Client: How does a binder grip a surface where oily side chains sit among acidic ones? My target is a PqqD family protein from Nocardioides, possibly one domain of it: MSWETGVIQRQPGVVEAPFDEVLVVLNEDLDYLGLDEVGQRIWEILDEPRTLDAVVGTLLDEYDVERADCERDVTAFLDALAEHKLVARA

My starting nanobody is: QVQLVESGGGLVQAGDSLRLSCAASGRTSLLTAMGWFRQAPGKERERVASIDLLRVTIDYADSVKGRFTISRDNAKRTLYLQMNTLKPEDTAVYYCAATTLSGRRYWGQGTQVTVSS

Predicted starting complex, target first:
Amino acid sequence: MSWETGVIQRQPGVVEAPFDEVLVVLNEDLDYLGLDEVGQRIWEILDEPRTLDAVVGTLLDEYDVERADCERDVTAFLDALAEHKLVARA
Amino acid sequence: QVQLVESGGGLVQAGDSLRLSCAASGRTSLLTAMGWFRQAPGKERERVASIDLLRVTIDYADSVKGRFTISRDNAKRTLYLQMNTLKPEDTAVYYCAATTLSGRRYWGQGTQVTVSS
């Protein structure tokens, strides 16, 4: 899925459940992912609809990482979230 | 880039406990799994304990179930292995491992655990 156009937003009805150091995010169908600290930060950024550039830009300000690496990793993460019906492109 | 550094190994008597630590640094990628592996002389590296971060599951090798406990401290970016009731057959170099979302695996340098009779 291409995330370079439009905005990324959480699916409605997603709930969060902490398990030790992992945050589990579940949709209405109980499809889910566990998120480590980096995933939790990206999920937190998406508390409002965001463009890919905005998500990547926020992470570049917070982490010592090259843009290309960050964009690749964020894109893979968004694909995983979408596969589990946790986010969508609007 | 993930860097893993193990510590806490040493020489102990059978029946003793040890706690291994693995500090993770330099990461910008989402981890999908973390775990401990061990390699005894002349043997292949084997999985001891692992945490699947995406499915939120923990798995142990049969030989360590009930004796070893894997855990994380996210605030310190540290993975632990609590090893109780150690046996001579637990003697090995213990390695920390982490897997990223792309499937790439990173290894620490290893820490020696030696259990004498």

Consultant: It has to cover nonpolar groups without stranding charges away from water. Every structure and outcome here is computed, and none is measured. Numbering runs sequentially along each chain, without an antibody scheme. Mutations are always in the binder, and the partners they touch belong to the target.

Client: Trial 1 makes S29Y, L54F, R55L and L101D. Ser29 grazes target Val38 and Asp73, Leu54 meets Leu33 and Gly34, Arg55 hydrogen-bonds through its backbone to Tyr32, and Leu101 rests on Ala76 and Phe77.

Consultant: It scores far below the start, with no reliable pose. A carboxylate against nonpolar Ala76 and Phe77 is one plausible cause.

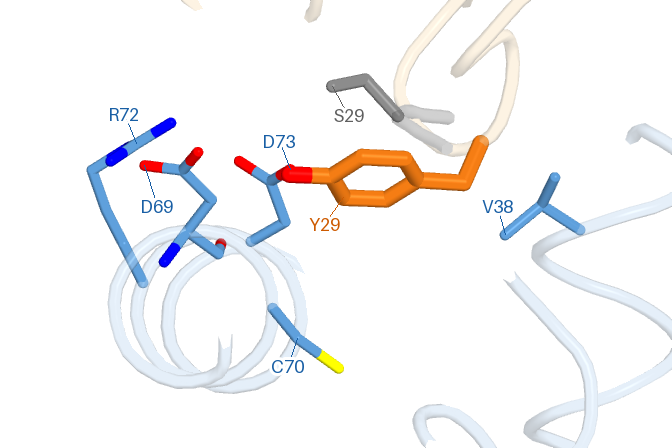
S29Y laid onto the earlier pose near target Val38 and Asp73, with the old side chain gray, the new orange and target residues blue. Only one of the repeated predictions is pictured each time, with dashes for its possible hydrogen bonds; the text counts only contacts that most of the models share.

Client: Trial 2 changes Ser29 and Leu101 differently, with S29L and L101F, and adds L53V where Leu53 touches target Asp36.

Consultant: This scores far above the start and becomes the running best. Phe101 and Val53 keep the old partners, while Leu29 brushes Val38, Val65 and Asp73. More nonpolar surface may help, though no single mutation can be credited.

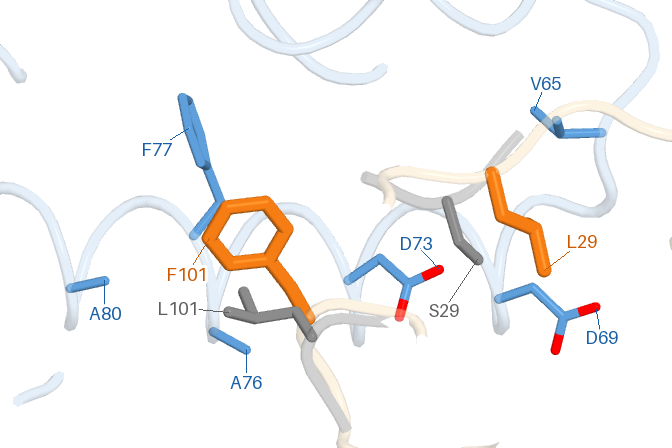
L101F and S29L with target Val65, Asp73, Ala76 and Phe77.

Client: Trial 3 has L30V, V56I and F101Y. Leu30 now nestles among target Val38, Ile42, Asp73, Val74 and Phe77, Val56 touches Phe19, and Phe101 covers Ala76 and Phe77.

Consultant: It scores far below the running best, and the pose shifts. Val30 loses Ile42, Asp73 and Val74, and Ile56 finds no steady partner. Tyr101 hydrogen-bonds to the backbone of target Gly34, while binder Leu54 loses its own bond there. Valine may be too short to fill the pocket.

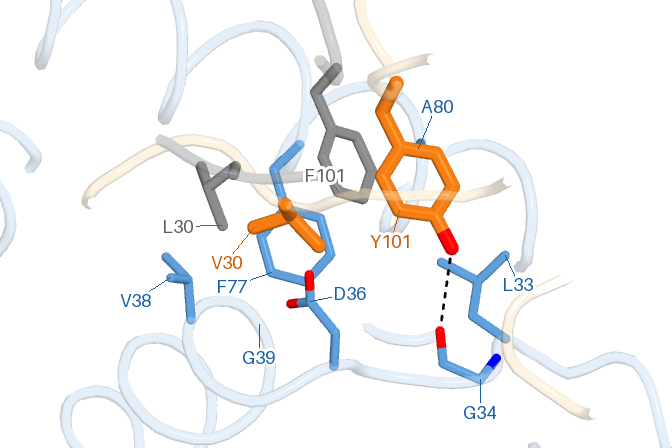
L30V and F101Y with target Leu33, Gly34, Val38 and Phe77.

Client: Trial 4 combines R27F, V53Y, V56S and F101Y. Arg27 forms a salt bridge with target Glu66, Val53 touches Asp36, Val56 touches Phe19, and Phe101 lies on Ala76 and Phe77.

Consultant: The variant scores far below the running best and has no trustworthy pose. Losing a positive charge beside an acidic stretch could contribute.

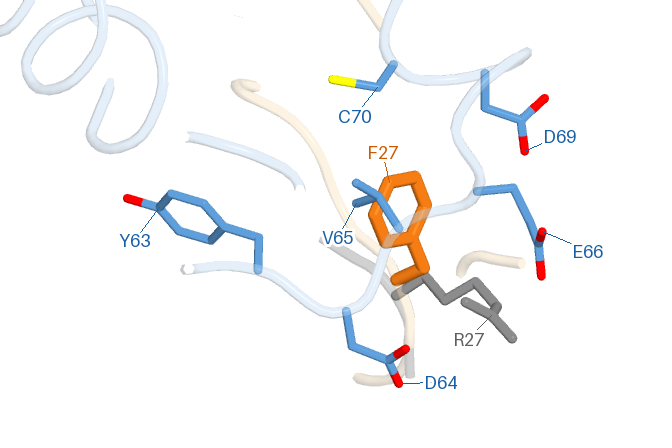
R27F laid onto the earlier pose near target Asp64 and Glu66.

Client: Trial 5 pairs F101L, at the same Ala76 and Phe77 contact, with S102H. Ser102 touches target Arg72 and hydrogen-bonds to Asp73 through both backbone and side chain.

Consultant: It scores far below the running best, without a settled pose. The start binds in the model with Leu101, so I suspect the histidine, which may not fit serine's bonding geometry.

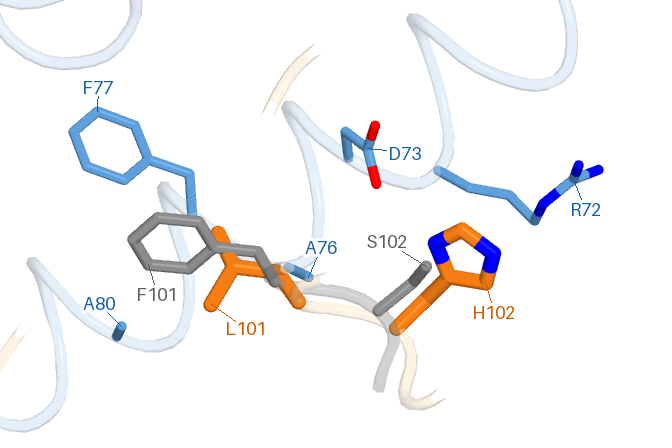
F101L and S102H with target Arg72, Asp73 and Phe77.

Client: Trial 6 brings L30I, L31S, V56T and T100M. Leu30 fills its pocket and Val56 touches target Phe19, while Leu31 only skims Asp36 and Thr100 skims Asp73.

Consultant: Together they score far below the running best. No dependable pose emerges, so contacts cannot show which mutation is responsible.

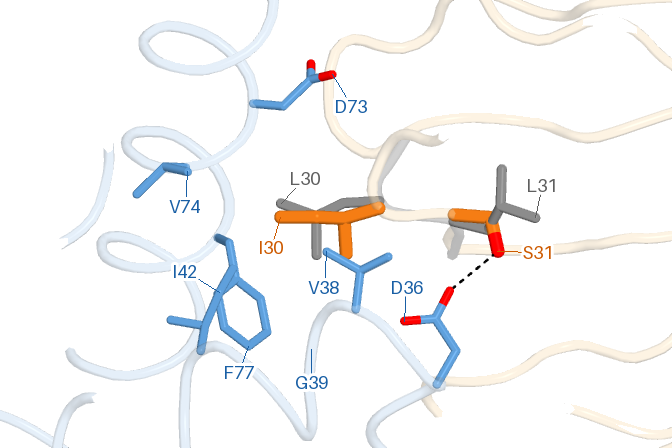
L30I and L31S with target Asp36, Val38, Ile42 and Phe77.

Client: What about L30E and S102L in trial 7, changing the pocket leucine and the serine bonded to target Asp73?

Consultant: That scores far below the running best, with no convincing pose. Glutamate would bury a charge near Asp73, and leucine lacks serine's hydroxyl; either could be costly.

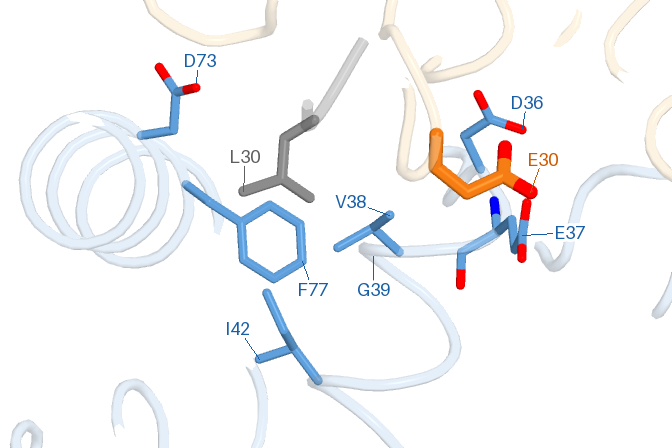
L30E laid onto the earlier pose near target Val38, Ile42 and Asp73.

Client: Trial 8 is L30I, in that pocket, with T100L, where threonine grazes target Asp73.

Consultant: It scores below the running best. Ile30 loses Val74, and Leu100 still only grazes Asp73. Isoleucine branches nearer the backbone than leucine, which may suit the pocket less well.

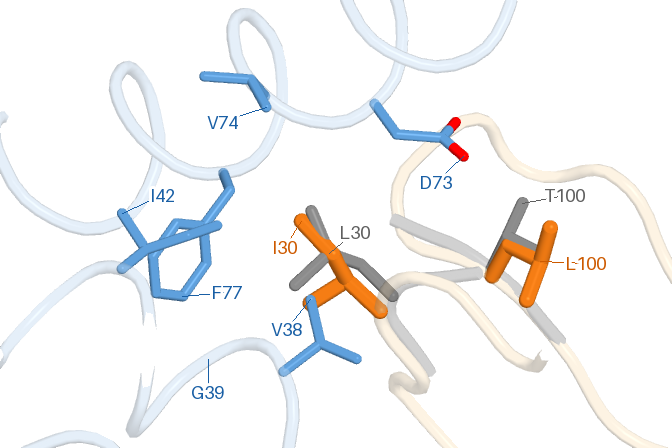
L30I and T100L with target Ile42, Asp73, Val74 and Phe77.

Client: Trial 9 tries T28I and F101M. Thr28 lightly touches target Val38 and the stretch from Tyr63 to Val65, and Phe101 sits on Ala76 and Phe77.

Consultant: The pair scores above the running best and replaces it. Met101 keeps both partners and adds Asp73, while Ile28 has no steady contact. Binder Arg27 gains a salt bridge with target Glu37, and binder Leu29 reaches Tyr63. Flexible methionine may follow the helix more closely, but the loop around Ile28 could matter too.

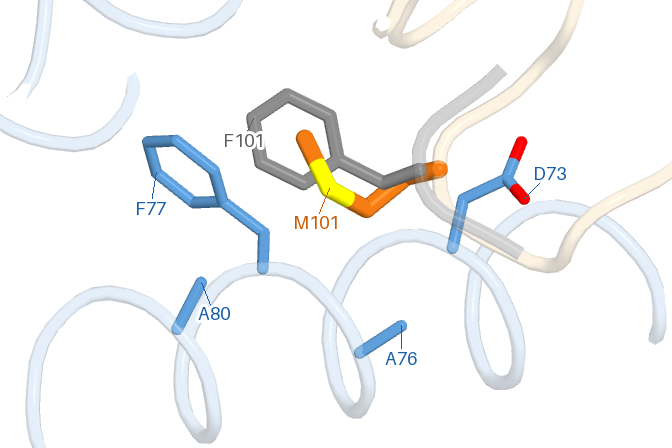
F101M with target Asp73, Ala76, Phe77 and Ala80.

Client: Trial 10 joins L30I with S102D, again at the pocket and at the hydrogen bonds to target Asp73.

Consultant: This one scores below the running best. Ile30 misses Val74, and Asp102 trades the hydrogen bonds for a negative charge beside Asp73, where repulsion is likely.

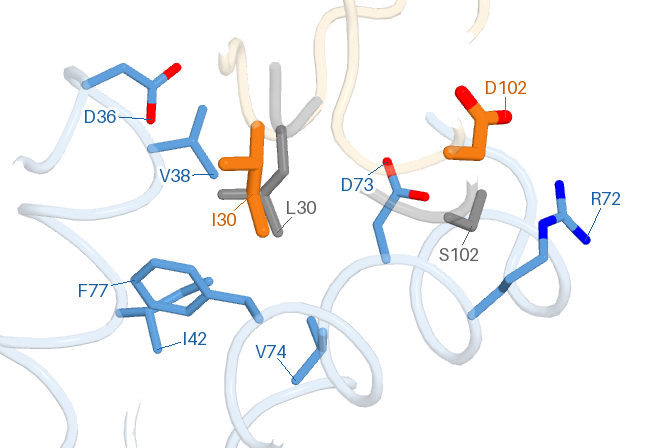
L30I and S102D with target Arg72, Asp73 and Val74.

Client: Trial 11 makes L30I, L31G, T100I and M101F. Leu30 occupies the pocket, Leu31 has no steady partner, Thr100 skims target Asp73, and Met101 spans Asp73, Ala76 and Phe77.

Consultant: It scores far below the running best. Ile30 keeps all of leucine's partners this time, Gly31 bonds to Asp36 through its backbone, and Phe101 swaps Asp73 for Ala80. Binder Arg27 loses Glu37, and binder Leu29 loses Val38 and Tyr63, so the cost may lie in a disturbed CDR1 loop.

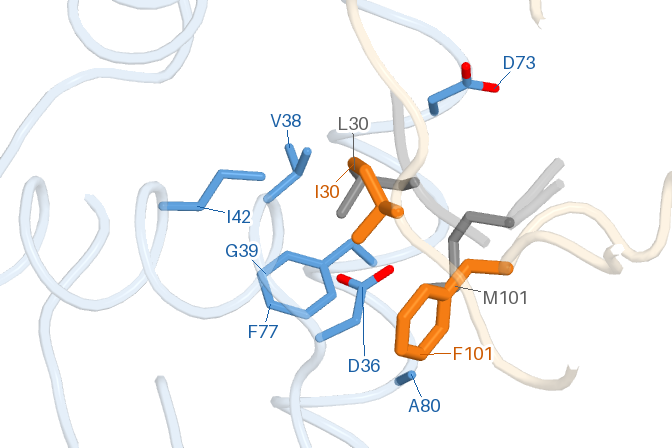
L30I and M101F with target Val38, Ile42, Phe77 and Ala80.

Client: Trial 12 has T32H, V56L and R105P. Only Val56 has a steady partner, target Phe19.

Consultant: It scores about level with the running best, which stays. Leu56 lies on Val22 and Gly34 instead, while His32 and Pro105 make no lasting contact. Binder Val53 loses Asp36, so gains and losses may cancel.

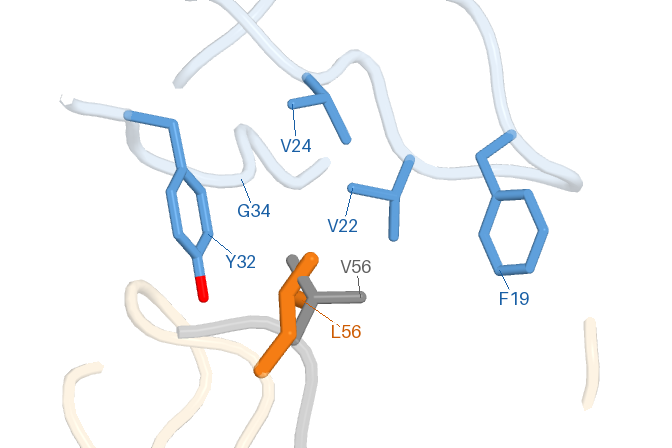
V56L with target Phe19, Val22 and Gly34.

Client: Trial 13 makes L30R, L31T, L54R and R55V. Leu30 is in the pocket, Leu31 lacks a partner, and the backbones of Leu54 and Arg55 bond to target Gly34 and Tyr32.

Consultant: The set scores far below the running best and yields no credible pose. Despite the acids nearby, arginine probably suits the largely oily pocket poorly.

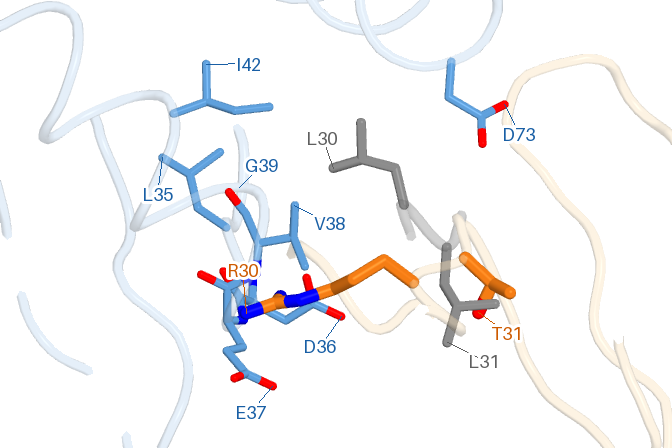
L30R and L31T laid onto the earlier pose near target Asp36, Val38 and Ile42.

Client: Trial 14 is L31Q with L54I, changing the partnerless Leu31 and the leucine whose backbone pairs with target Gly34.

Consultant: It scores far below the running best. Ile54 keeps that bond and touches Leu33, Gln31 makes a backbone bond to Asp36, and binder Met101 loses Asp73. These contacts do not explain so large a drop.

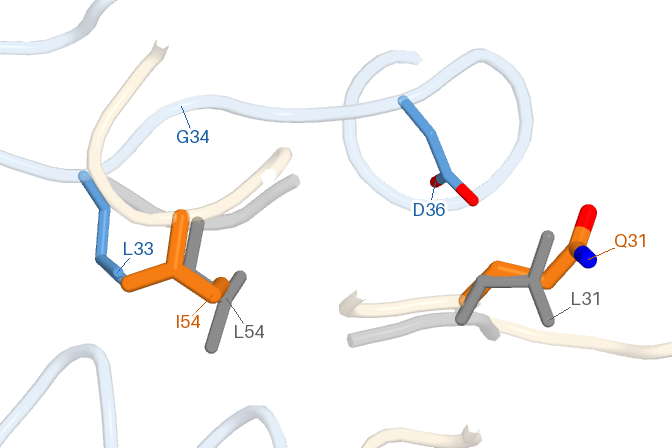
L54I and L31Q with target Leu33, Gly34 and Asp36.

Client: Trial 15 carries L30K, S102D and R104E. Leu30 holds the pocket, Ser102 bonds to target Asp73, and Arg104 forms a salt bridge with Asp69, close to the target's Arg72.

Consultant: With these, the design scores far below the running best and has no reliable pose. Burying lysine and putting acids beside Asp73 and Asp69 could each hurt.

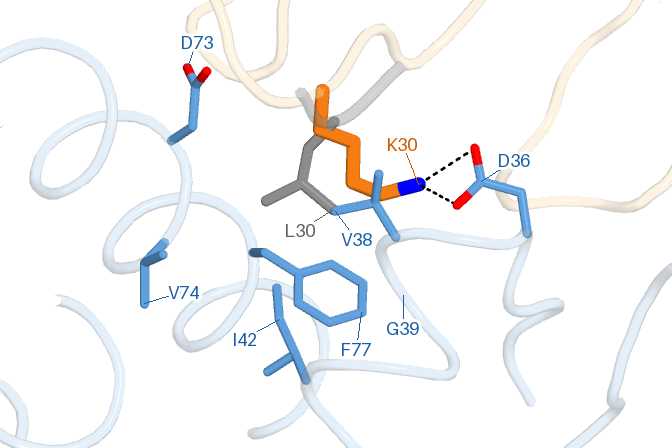
L30K with target Val38, Ile42, Asp73 and Phe77.

Client: Trial 16 tries L29V, L31E and L54H. Leu29 now lies against target Val38, Tyr63, Val65 and Cys70, Leu31 has no steady contact, and Leu54 pairs with Gly34.

Consultant: It scores below the running best. Val29 gives up that patch and merely brushes Asp73, Glu31 skims Asp36, and His54 keeps the backbone bond and touches Leu33. Valine's shorter reach is a plausible cause.

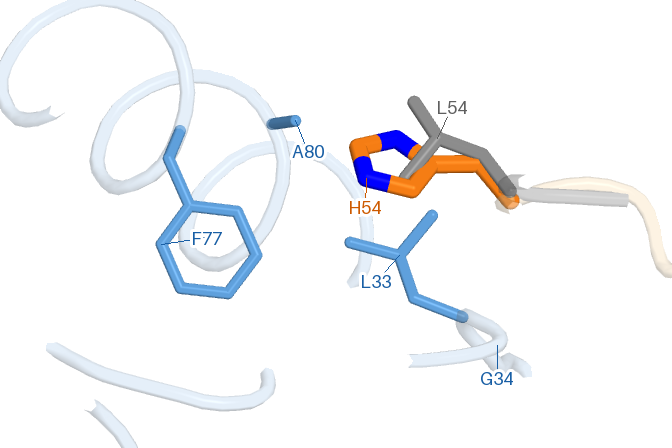
L54H with target Leu33, Gly34, Phe77 and Ala80.

Client: Trial 17 combines L31T, A33S, V56L and R105P. Val56 touches target Phe19, and the others have no steady partners.

Consultant: This scores above the running best and takes its place. Leu56 rests on Val22 and Gly34, and the other new residues make no lasting contact. Binder Leu54 regains Leu33, and binder Arg55 adds a salt bridge with Asp31 and a bond to the Tyr32 backbone. V56L and R105P also appear in the level trial 12, so the difference seems to lie in L31T, A33S or the absence of T32H, perhaps through loop shape.

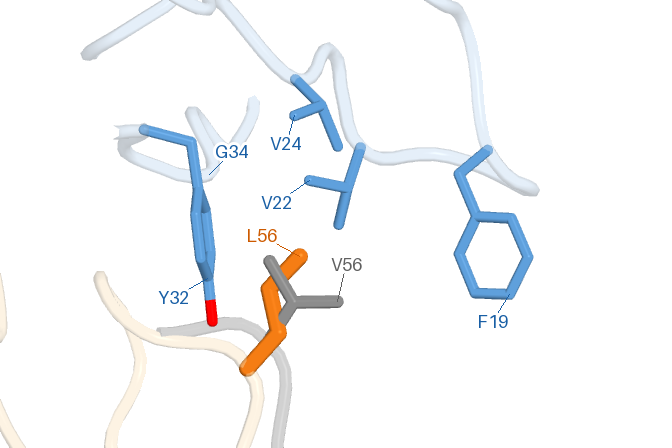
V56L with target Val22, Val24, Tyr32 and Gly34.

Client: Trial 18 makes L29K, L54V, L56S and S102T. Leu29 covers the patch around target Tyr63, Leu54 meets Leu33 and Gly34, Leu56 touches Val22 and Gly34, and Ser102 bonds to Asp73.

Consultant: It scores far below the running best, with no dependable pose. Replacing these leucines with charged or smaller residues probably strips away too much nonpolar packing.

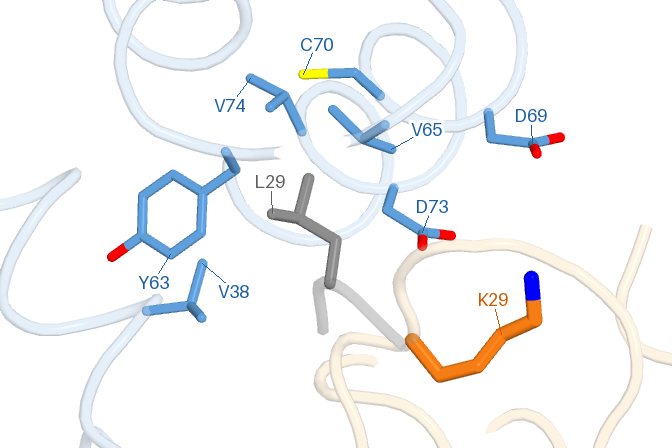
L29K with target Val38, Tyr63, Val65 and Cys70.

Client: Which design is best overall?

Consultant: The one from trial 17, which scores far above the start and has a confidently predicted interface. It carries T28I, S29L, L31T, A33S, L53V, V56L, L101M and R105P: QVQLVESGGGLVQAGDSLRLSCAASGRILLTTSMGWFRQAPGKERERVASIDVLRLTIDYADSVKGRFTISRDNAKRTLYLQMNTLKPEDTAVYYCAATTMSGRPYWGQGTQVTVSS

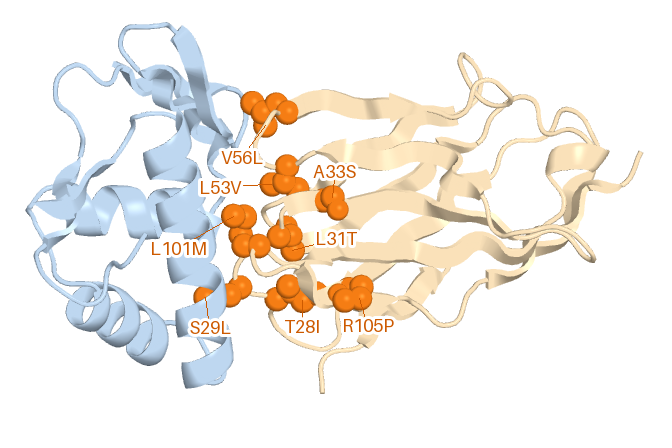
The whole final complex, with the target pale blue, the binder pale orange and side chains that differ from the start as orange spheres.

Client: What does this target want from a binder?

Consultant: The predictions favor a nonpolar center: binder Leu30 in the pocket of target Val38, Ile42, Val74 and Phe77, Leu29 against Tyr63, Val65 and Cys70, and methionine at 101 across Ala76 and Phe77, where phenylalanine also serves. Along the target's strands, they favor binder Leu54 and Arg55 making backbone bonds to Gly34 and Tyr32, with Leu56 able to reach Val22. At the acidic rim, they favor a small hydroxyl, binder Ser102, bonded to Asp73, and binder Arg27, Arg55 and Arg72 paired with target Glu37, Asp31 and Asp36 respectively.

They disfavor charges at binder positions 29, 30 and 101, valine or isoleucine at 30, and acids or bulkier side chains at 102. Every variant replacing Leu30, Leu54 or Ser102 scores lower, but mutations always come in groups, so each preference remains an inference.